Researcher: The target is a bacterial 2-amino-thiazoline-4-carboxylic acid hydrolase.

Target sequence: MDDELPILEIRRIEANIIKPIYEEMVIELGEEKARQILTTAINKDAVRQGMELAASTNLPNNLETFDSLMVRWSKGDALTKEPVHTSENRLEFNVTRCKYAETYAEMGLSHIGAILSCGRDGSLCEGYNPEVTLTRTQTIMSGATHCDFRFKIDK

Starting nanobody, numbered sequentially and not by an antibody scheme: EVQLVESGGGLVQPGGSLRLSCAASGFTFSSYEMSWVRQAPGKGLEWIGRIKVRGSTNYNPSLESLVTISRDNSKNTLYLQMNSLRAEDTATYYCARDNNYLTGTIEGLDYWGQGTTVTVSS

The two are predicted to dock like this:
Amino acid sequence: MDDELPILEIRRIEANIIKPIYEEMVIELGEEKARQILTTAINKDAVRQGMELAASTNLPNNLETFDSLMVRWSKGDALTKEPVHTSENRLEFNVTRCKYAETYAEMGLSHIGAILSCGRDGSLCEGYNPEVTLTRTQTIMSGATHCDFRFKIDK
Amino acid sequence: EVQLVESGGGLVQPGGSLRLSCAASGFTFSSYEMSWVRQAPGKGLEWIGRIKVRGSTNYNPSLESLVTISRDNSKNTLYLQMNSLRAEDTATYYCARDNNYLTGTIEGLDYWGQGTTVTVSS
Repeated sequence: MDDELPILEIRRIEANIIKPIYEEMVIELGEEKARQILTTAINKDAVRQGMELAASTNLPNNLETFDSLMVRWSKGDALTKEPVHTSENRLEFNVTRCKYAETYAEMGLSHIGAILSCGRDGSLCEGYNPEVTLTRTQTIMSGATHCDFRFKIDK
Repeated sequence: EVQLVESGGGLVQPGGSLRLSCAASGFTFSSYEMSWVRQAPGKGLEWIGRIKVRGSTNYNPSLESLVTISRDNSKNTLYLQMNSLRAEDTATYYCARDNNYLTGTIEGLDYWGQGTTVTVSS
């Protein structure tokens, strides 16, 4: 029934072309400028994707709906998640395995993996519902044992 | 080259107000979350708050009633409005750029300004 590609597969397809483009940008502009351009483009795309998530459902754009929409990011065992706390105004879990990080390592892209994926998460939230705040103090992409996702809505 | 330059610090009386500015250059300012951090003499760094790309803000709960963060993307400028200042608000105030993947923490701030000093004294 569902024809949507898993987000992990989409990120792999994107990374295949981003890699040679990024390498050329580094040659022409230096790494710092190349990273800034990539970060800007990815952040804008993440906001767009978040807005599309909000529009994709007739349900209220709350944390419960957000959690249900994020299942696509976990398809293909891409994320192993451990719940921490769930309520009307808090959605908290740890990610203990991240195939996005593994995929970028296999492609030789670990040095921009945070830009390609982790950096999207705050912008995705903002596009979905500007009242949602993400706090995350560590990531597997950066070498930690888990990512500590803490979403909340302040009233 | 990324540069962040704070200004607007100085001496202010208790109960007074002050607005700090941070001029940003060398990057696409409108695409980054930005934070303010302060350090009182002899103390550690204290995160004040952040402003997200679309303008919503998130504050340290202990400071939320005293501060307002805003941004003007057309001027590449970040602002910190402080009201009802107290002696304990004496500090060096820094603006900093968020790296977008470690959020709500000082460890996620990848570029910092030189700081501007605010002294609250009667």

Modeller: All the structures and binding outcomes here are computed predictions, with no experimental measurement behind them.

Researcher: The first trial is L102E, in the nanobody's CDR3. What happens?

Modeller: Computed binding drops sharply. In the starting design, Leu102 rests against the target's Gln138. With glutamate there, the nanobody cannot be placed reliably on the target, so there are no new contacts to compare. Burying a charge where a hydrophobic side chain sat may be too costly, but that is an inference. The starting design remains the baseline.

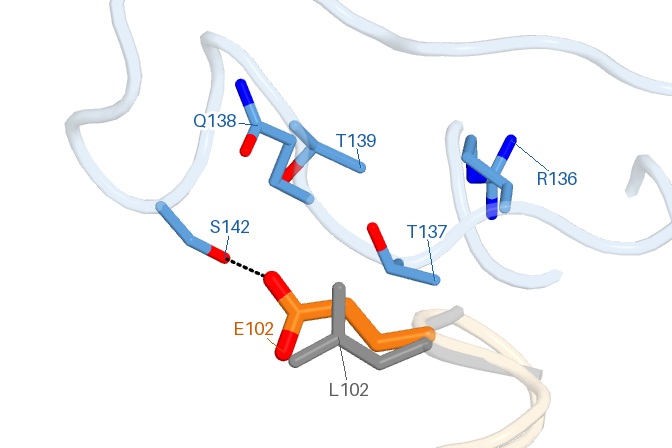
L102E is shown with target residues Arg136, Thr137, Gln138 and Thr139, with the old side chain in gray, the new one in orange and the target's residues in blue. Here and below, any dashes link polar atoms that lie close in one sampled model; a bond that most other predictions lack is treated as absent in the text.

Researcher: What about R54L, in CDR2?

Modeller: Predicted binding is improved, and this becomes the baseline. Arg54 concentrates on the target's Glu126, lying against it and hydrogen bonding with it. Leu54 gives up the bond to that residue's backbone, but still touches Glu126 and bonds to it through its own backbone. It also reaches the target's Val47 and Met51, a nonpolar patch on a helix that probably suits leucine better than a charged side chain. Over in CDR3, Asn100 gains a hydrogen bond to the target's Asn43, and Tyr101 trades contact with the target's Cys118 for Ile115.

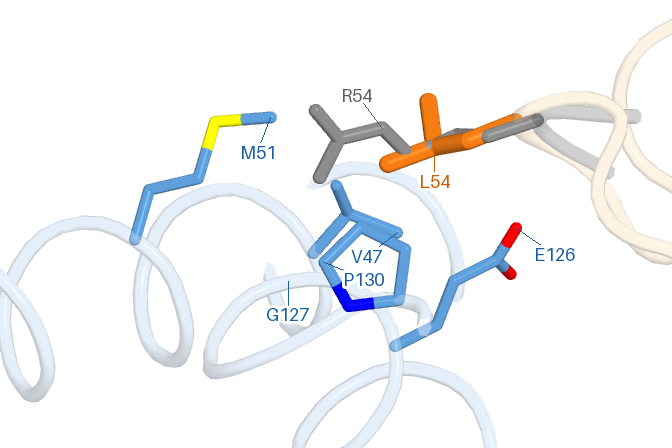
R54L is shown beside the target's Val47, Met51 and Glu126.

Researcher: How does K52R fare in the same loop?

Modeller: It brings a predicted gain and is carried forward. Lys52 hydrogen bonds to the target's Thr133 and to the backbone of Pro130 and Val132. Arg52 keeps the bonds to the backbone, and now lies against Thr133 and Glu126. Its broad, flat guanidinium group can donate hydrogen bonds while covering more surface than lysine's amine, which may explain the gain. The binder's Ser56 also switches its hydrogen bond from the target's Pro130 backbone to Glu126, and Tyr101 in CDR3 touches the target's Cys118 again.

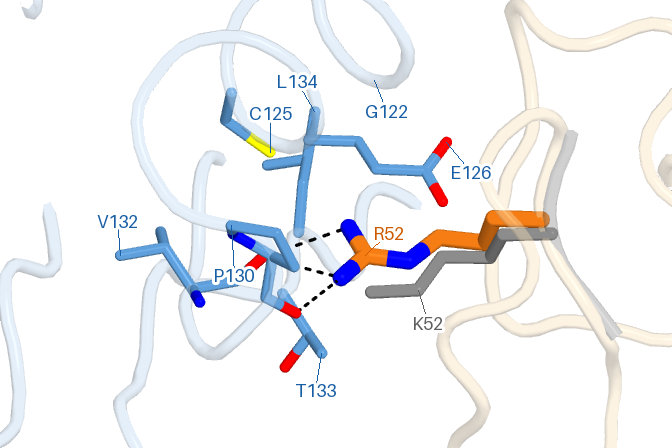
K52R is shown among target residues Glu126, Pro130, Val132 and Thr133.

Researcher: What does R97H do at the base of CDR3?

Modeller: Predicted binding is essentially unchanged. Arg97 only grazes the target's Gln36 in this baseline, and the shorter histidine finds no lasting partner on the target. The binder's Leu102 picks up contact with the target's Thr137, to no evident benefit. There seems to be little interaction at position 97 to lose, and the baseline keeps arginine.

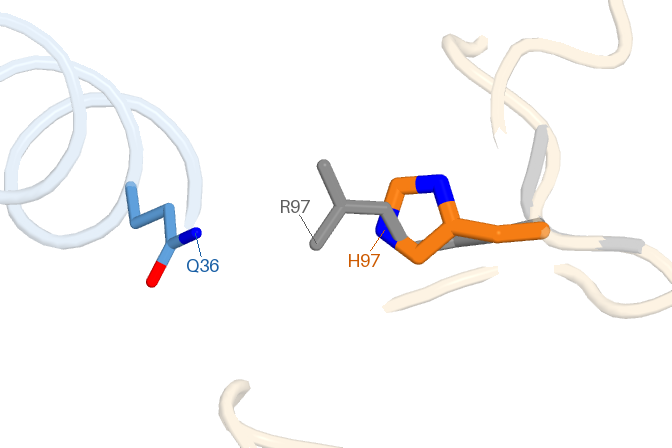
R97H is shown with the target's Gln36.

Researcher: And N58E, in CDR2?

Modeller: The predicted effect is about neutral, so Asn58 stays. Both side chains touch the target's Thr133, and glutamate adds a salt bridge to the target's Lys152. Charged groups must give up some of their interactions with water in order to pair, and that cost may cancel the attraction here.

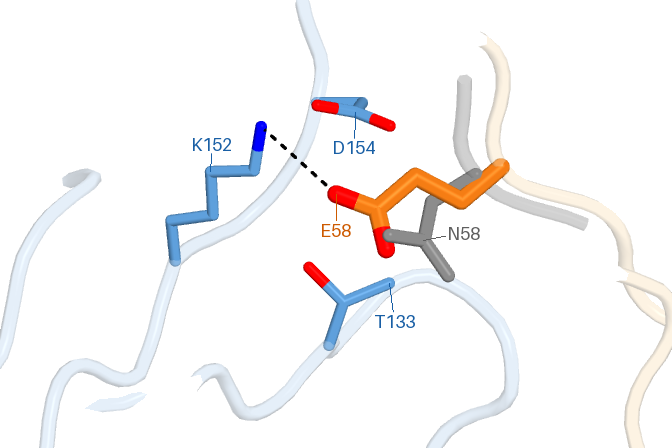
N58E is shown near the target's Thr133, Lys152 and Asp154.

Researcher: What is the outcome of L54V?

Modeller: Computed binding goes down, and the baseline keeps Leu54. Valine preserves the backbone hydrogen bond to the target's Glu126 and still touches both that residue and Val47, but it no longer reaches Met51. Being hydrophobic is apparently only part of the requirement here, with leucine's extra length letting it cover more of the patch.

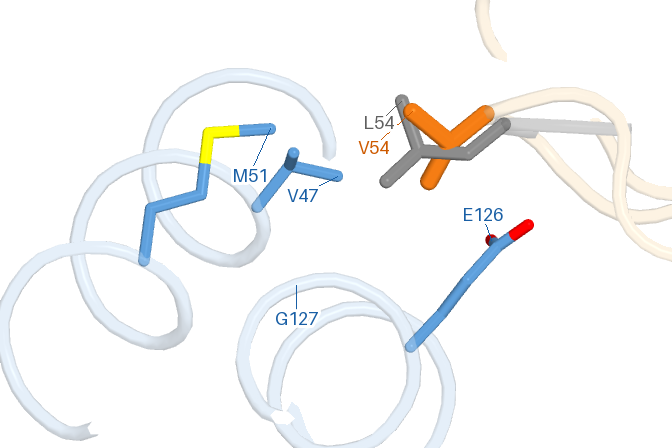
L54V is shown with target residues Val47, Met51, Glu126 and Gly127.

Researcher: How does R97K compare with the baseline?

Modeller: It leaves predicted binding about where it was. Lysine keeps the positive charge but, like histidine, has no consistent contact to replace arginine's light touch on the target's Gln36. Elsewhere, the binder's Gly26 and Thr28 gain hydrogen bonds to the target's Gln36 and Thr40 respectively, and Leu102 meets the target's Thr137. The binder's Tyr111 loses its bond to the target's Glu32. These shifts bring no clear advantage, and Arg97 is retained.

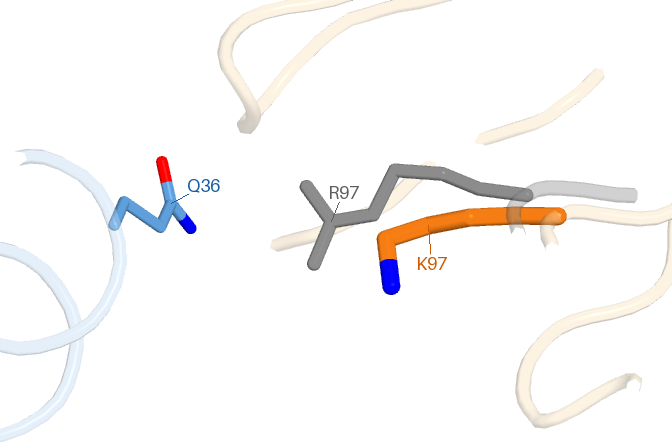
R97K is shown alongside the target's Gln36.

Researcher: S31G removes a side chain from CDR1. What follows?

Modeller: The predicted effect is positive, and Gly31 joins the baseline. Ser31 sits against the target's Thr40 while its backbone hydrogen bonds to Asn43. Glycine keeps that bond and drops the Thr40 contact, and the neighbouring Ser30 gains a hydrogen bond to the target's Lys44. In CDR2, Ser56 settles against the target's Glu126, while Arg52 loses touch with the target's Thr133. Glycine's small size and backbone freedom may let CDR1 fit the helix more comfortably.

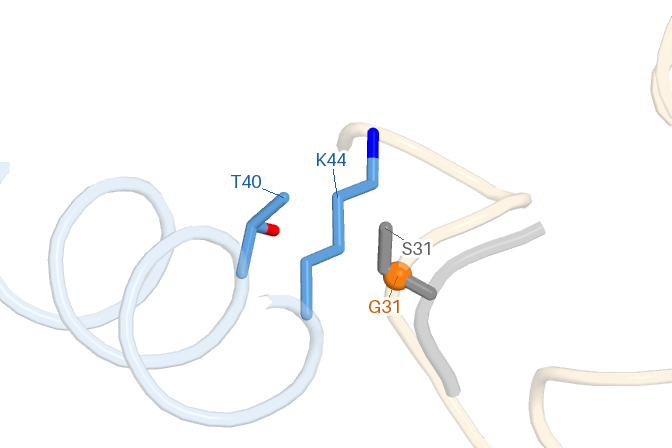
S31G is shown next to the target's Thr40 and Lys44.

Researcher: Staying in CDR1, what does T28R give?

Modeller: A predicted loss, so Thr28 stays. Either residue touches the target's Thr40, but arginine also brings a positive charge close to the target's Lys44. Repulsion is the likely cost, one that the small, neutral threonine avoids.

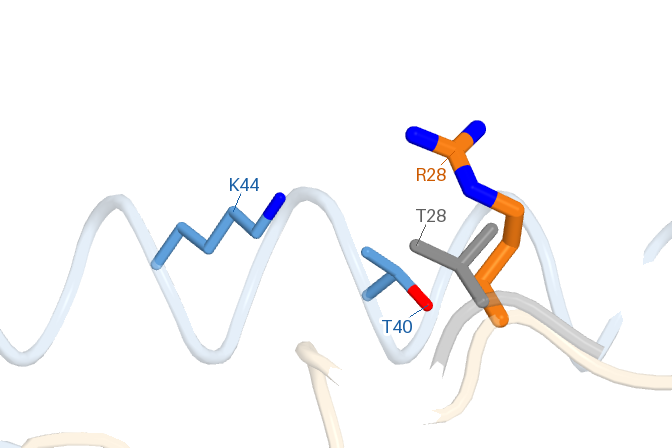
T28R is shown with target residues Thr40 and Lys44.

Researcher: What happens with G31Y?

Modeller: Predicted binding is reduced, and the baseline keeps glycine. Tyrosine preserves the backbone bond to the target's Asn43 and adds contact with Thr40 and Lys44. However, the binder's Ser30 loses its hydrogen bond to Lys44, and the CDR2 shifts that came with glycine reverse: Ser56 no longer leans on the target's Glu126, and Arg52 returns to the target's Thr133. Serine and tyrosine both touch Thr40 and both fare worse than glycine, which suggests that a side chain here obstructs a better arrangement of its neighbours.

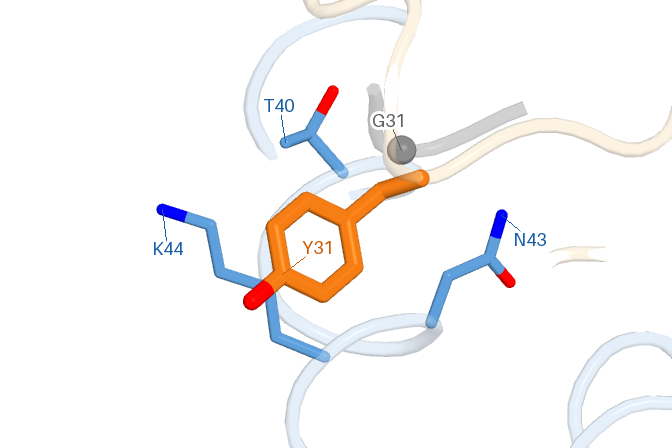
G31Y is shown beside the target's Thr40, Asn43 and Lys44.

Researcher: What about T103Q, in CDR3?

Modeller: Computed binding holds roughly level, and the mutation is not kept. Thr103 lies along a target strand, touching Leu134 and Thr135 and making a backbone-to-backbone hydrogen bond with Arg136. Glutamine loses the Thr135 contact but keeps the rest. The backbone pairing may matter more than which of these polar side chains is present.

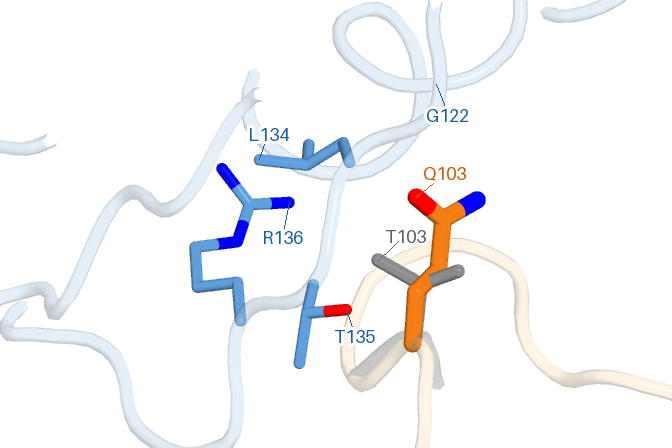
T103Q is shown with the target's Gly122, Leu134, Thr135 and Arg136.

Researcher: L54V comes up again, now on the baseline containing Gly31. What is the result?

Modeller: The predicted effect is negative, as before, and Leu54 stays. Valine again holds on to the target's Val47 and Glu126 while losing Met51. This time the binder's Phe27 also touches the target's Gln36, and the binder's Glu33 comes near the similarly charged Glu126. That repulsion could contribute, but the shorter reach is common to both trials, which supports the case for leucine's length.

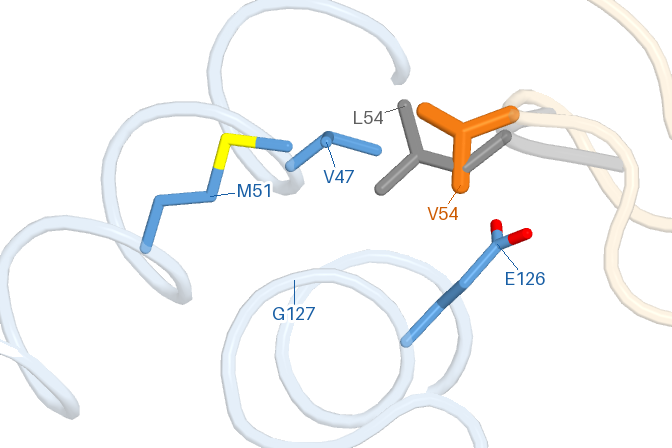
L54V is shown near the target's Val47, Met51, Glu126 and Gly127.

Researcher: How does Y101L fare in CDR3?

Modeller: There is no appreciable change in predicted binding, so Tyr101 remains in the baseline. Tyrosine touches the target's Ala114 and Gly119, whereas leucine touches Ala114 and Cys118, and both bond to Arg136 through their backbone. The binder's Leu54 and Asn58 lose their respective contacts with the target's Met51 and Thr133. The aromatic ring and its hydroxyl appear to be dispensable.

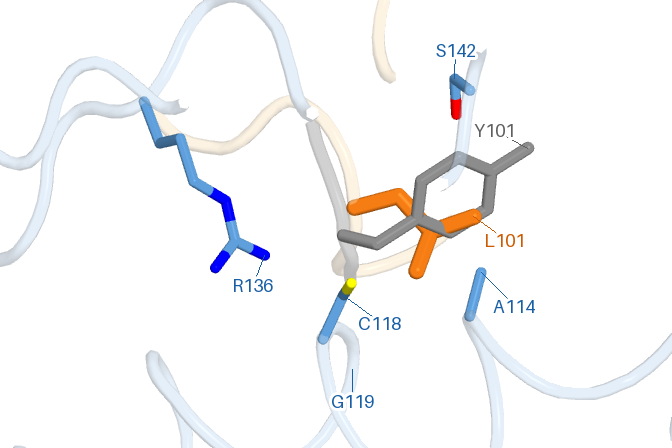
Y101L is shown among target residues Ala114, Cys118, Gly119 and Arg136.

Researcher: And Y101V, at the same position?

Modeller: Computed binding goes up, making this the baseline. Valine keeps the contact with the target's Ala114 and the backbone bond to Arg136, but drops tyrosine's contact with Gly119. As in the leucine trial, CDR2 loses contact with the target's Met51 and Thr133, so the contacts do not explain the gain. One possibility is that valine, compact and branched close to the backbone, favors a loop shape suited to the Arg136 bond more than tyrosine or leucine does.

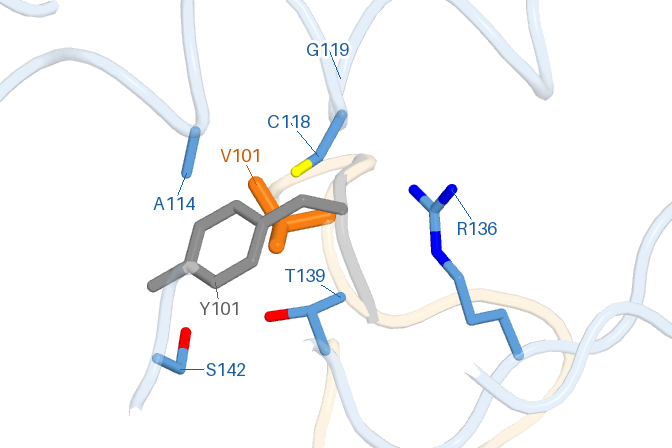
Y101V is shown with the target's Ala114, Cys118, Gly119 and Arg136.

Researcher: What does V53L do in CDR2?

Modeller: It yields a predicted gain and is kept. Val53 touches the target's Val47 and makes a backbone hydrogen bond to Glu126. Leucine retains both and extends to Asn43 and Lys44 on the same helix as Val47, while the binder's Leu54 recovers its contact with the target's Met51. The longer side chain probably fills space along the helix that valine leaves open.

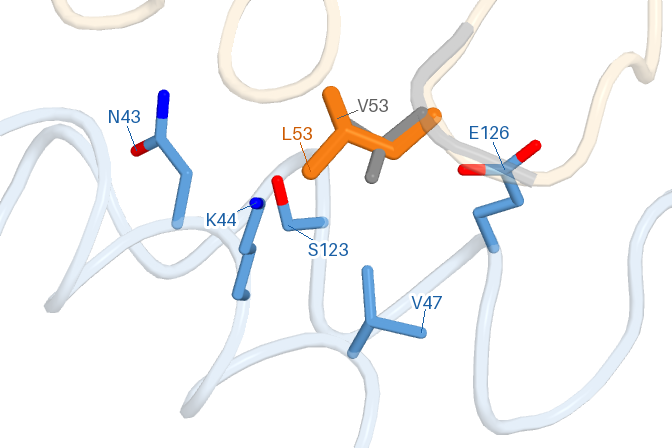
V53L is shown beside target residues Asn43, Lys44, Val47 and Glu126.

Researcher: Which design comes out best overall?

Modeller: The one carrying S31G+K52R+V53L+R54L+Y101V. Its predicted binding is greatly improved over the start, and its interface is modelled with confidence.

Final sequence: EVQLVESGGGLVQPGGSLRLSCAASGFTFSGYEMSWVRQAPGKGLEWIGRIRLLGSTNYNPSLESLVTISRDNSKNTLYLQMNSLRAEDTATYYCARDNNVLTGTIEGLDYWGQGTTVTVSS

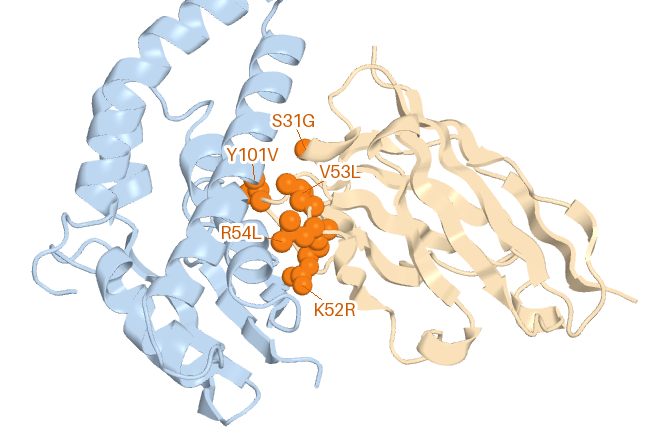
The whole final complex is shown with the target in pale blue, the binder in pale orange and the side chains that differ from the start as orange spheres.

Researcher: What does this target want from a binder?

Modeller: In CDR2, the predictions favor leucines at 53 and 54, long enough together to cover the target's helix around Val47 and Met51. The binder's backbone from 53 to 56 hydrogen bonds to the target's Glu126, and arginine at 52 lies against that glutamate while bonding to the backbone of Pro130 and Val132. In CDR1, they favor a small, neutral threonine at 28 and glycine at 31, with Ser30 bonding to the target's Lys44.

CDR3 holds the target's Arg136 through the backbone at 101 and 103. The predictions prefer a compact valine at 101 and support keeping the hydrophobic leucine at 102, beside the target's Thr137 and Gln138. Position 103 accepts threonine or glutamine, and the mutations tried at 58 and 97 make little difference, even with an added salt bridge.

The predictions argue most strongly against glutamate at 102. They also disfavor arginine at 28 near the target's Lys44, a bulky tyrosine at 31, and either the charged arginine or the shorter valine at 54.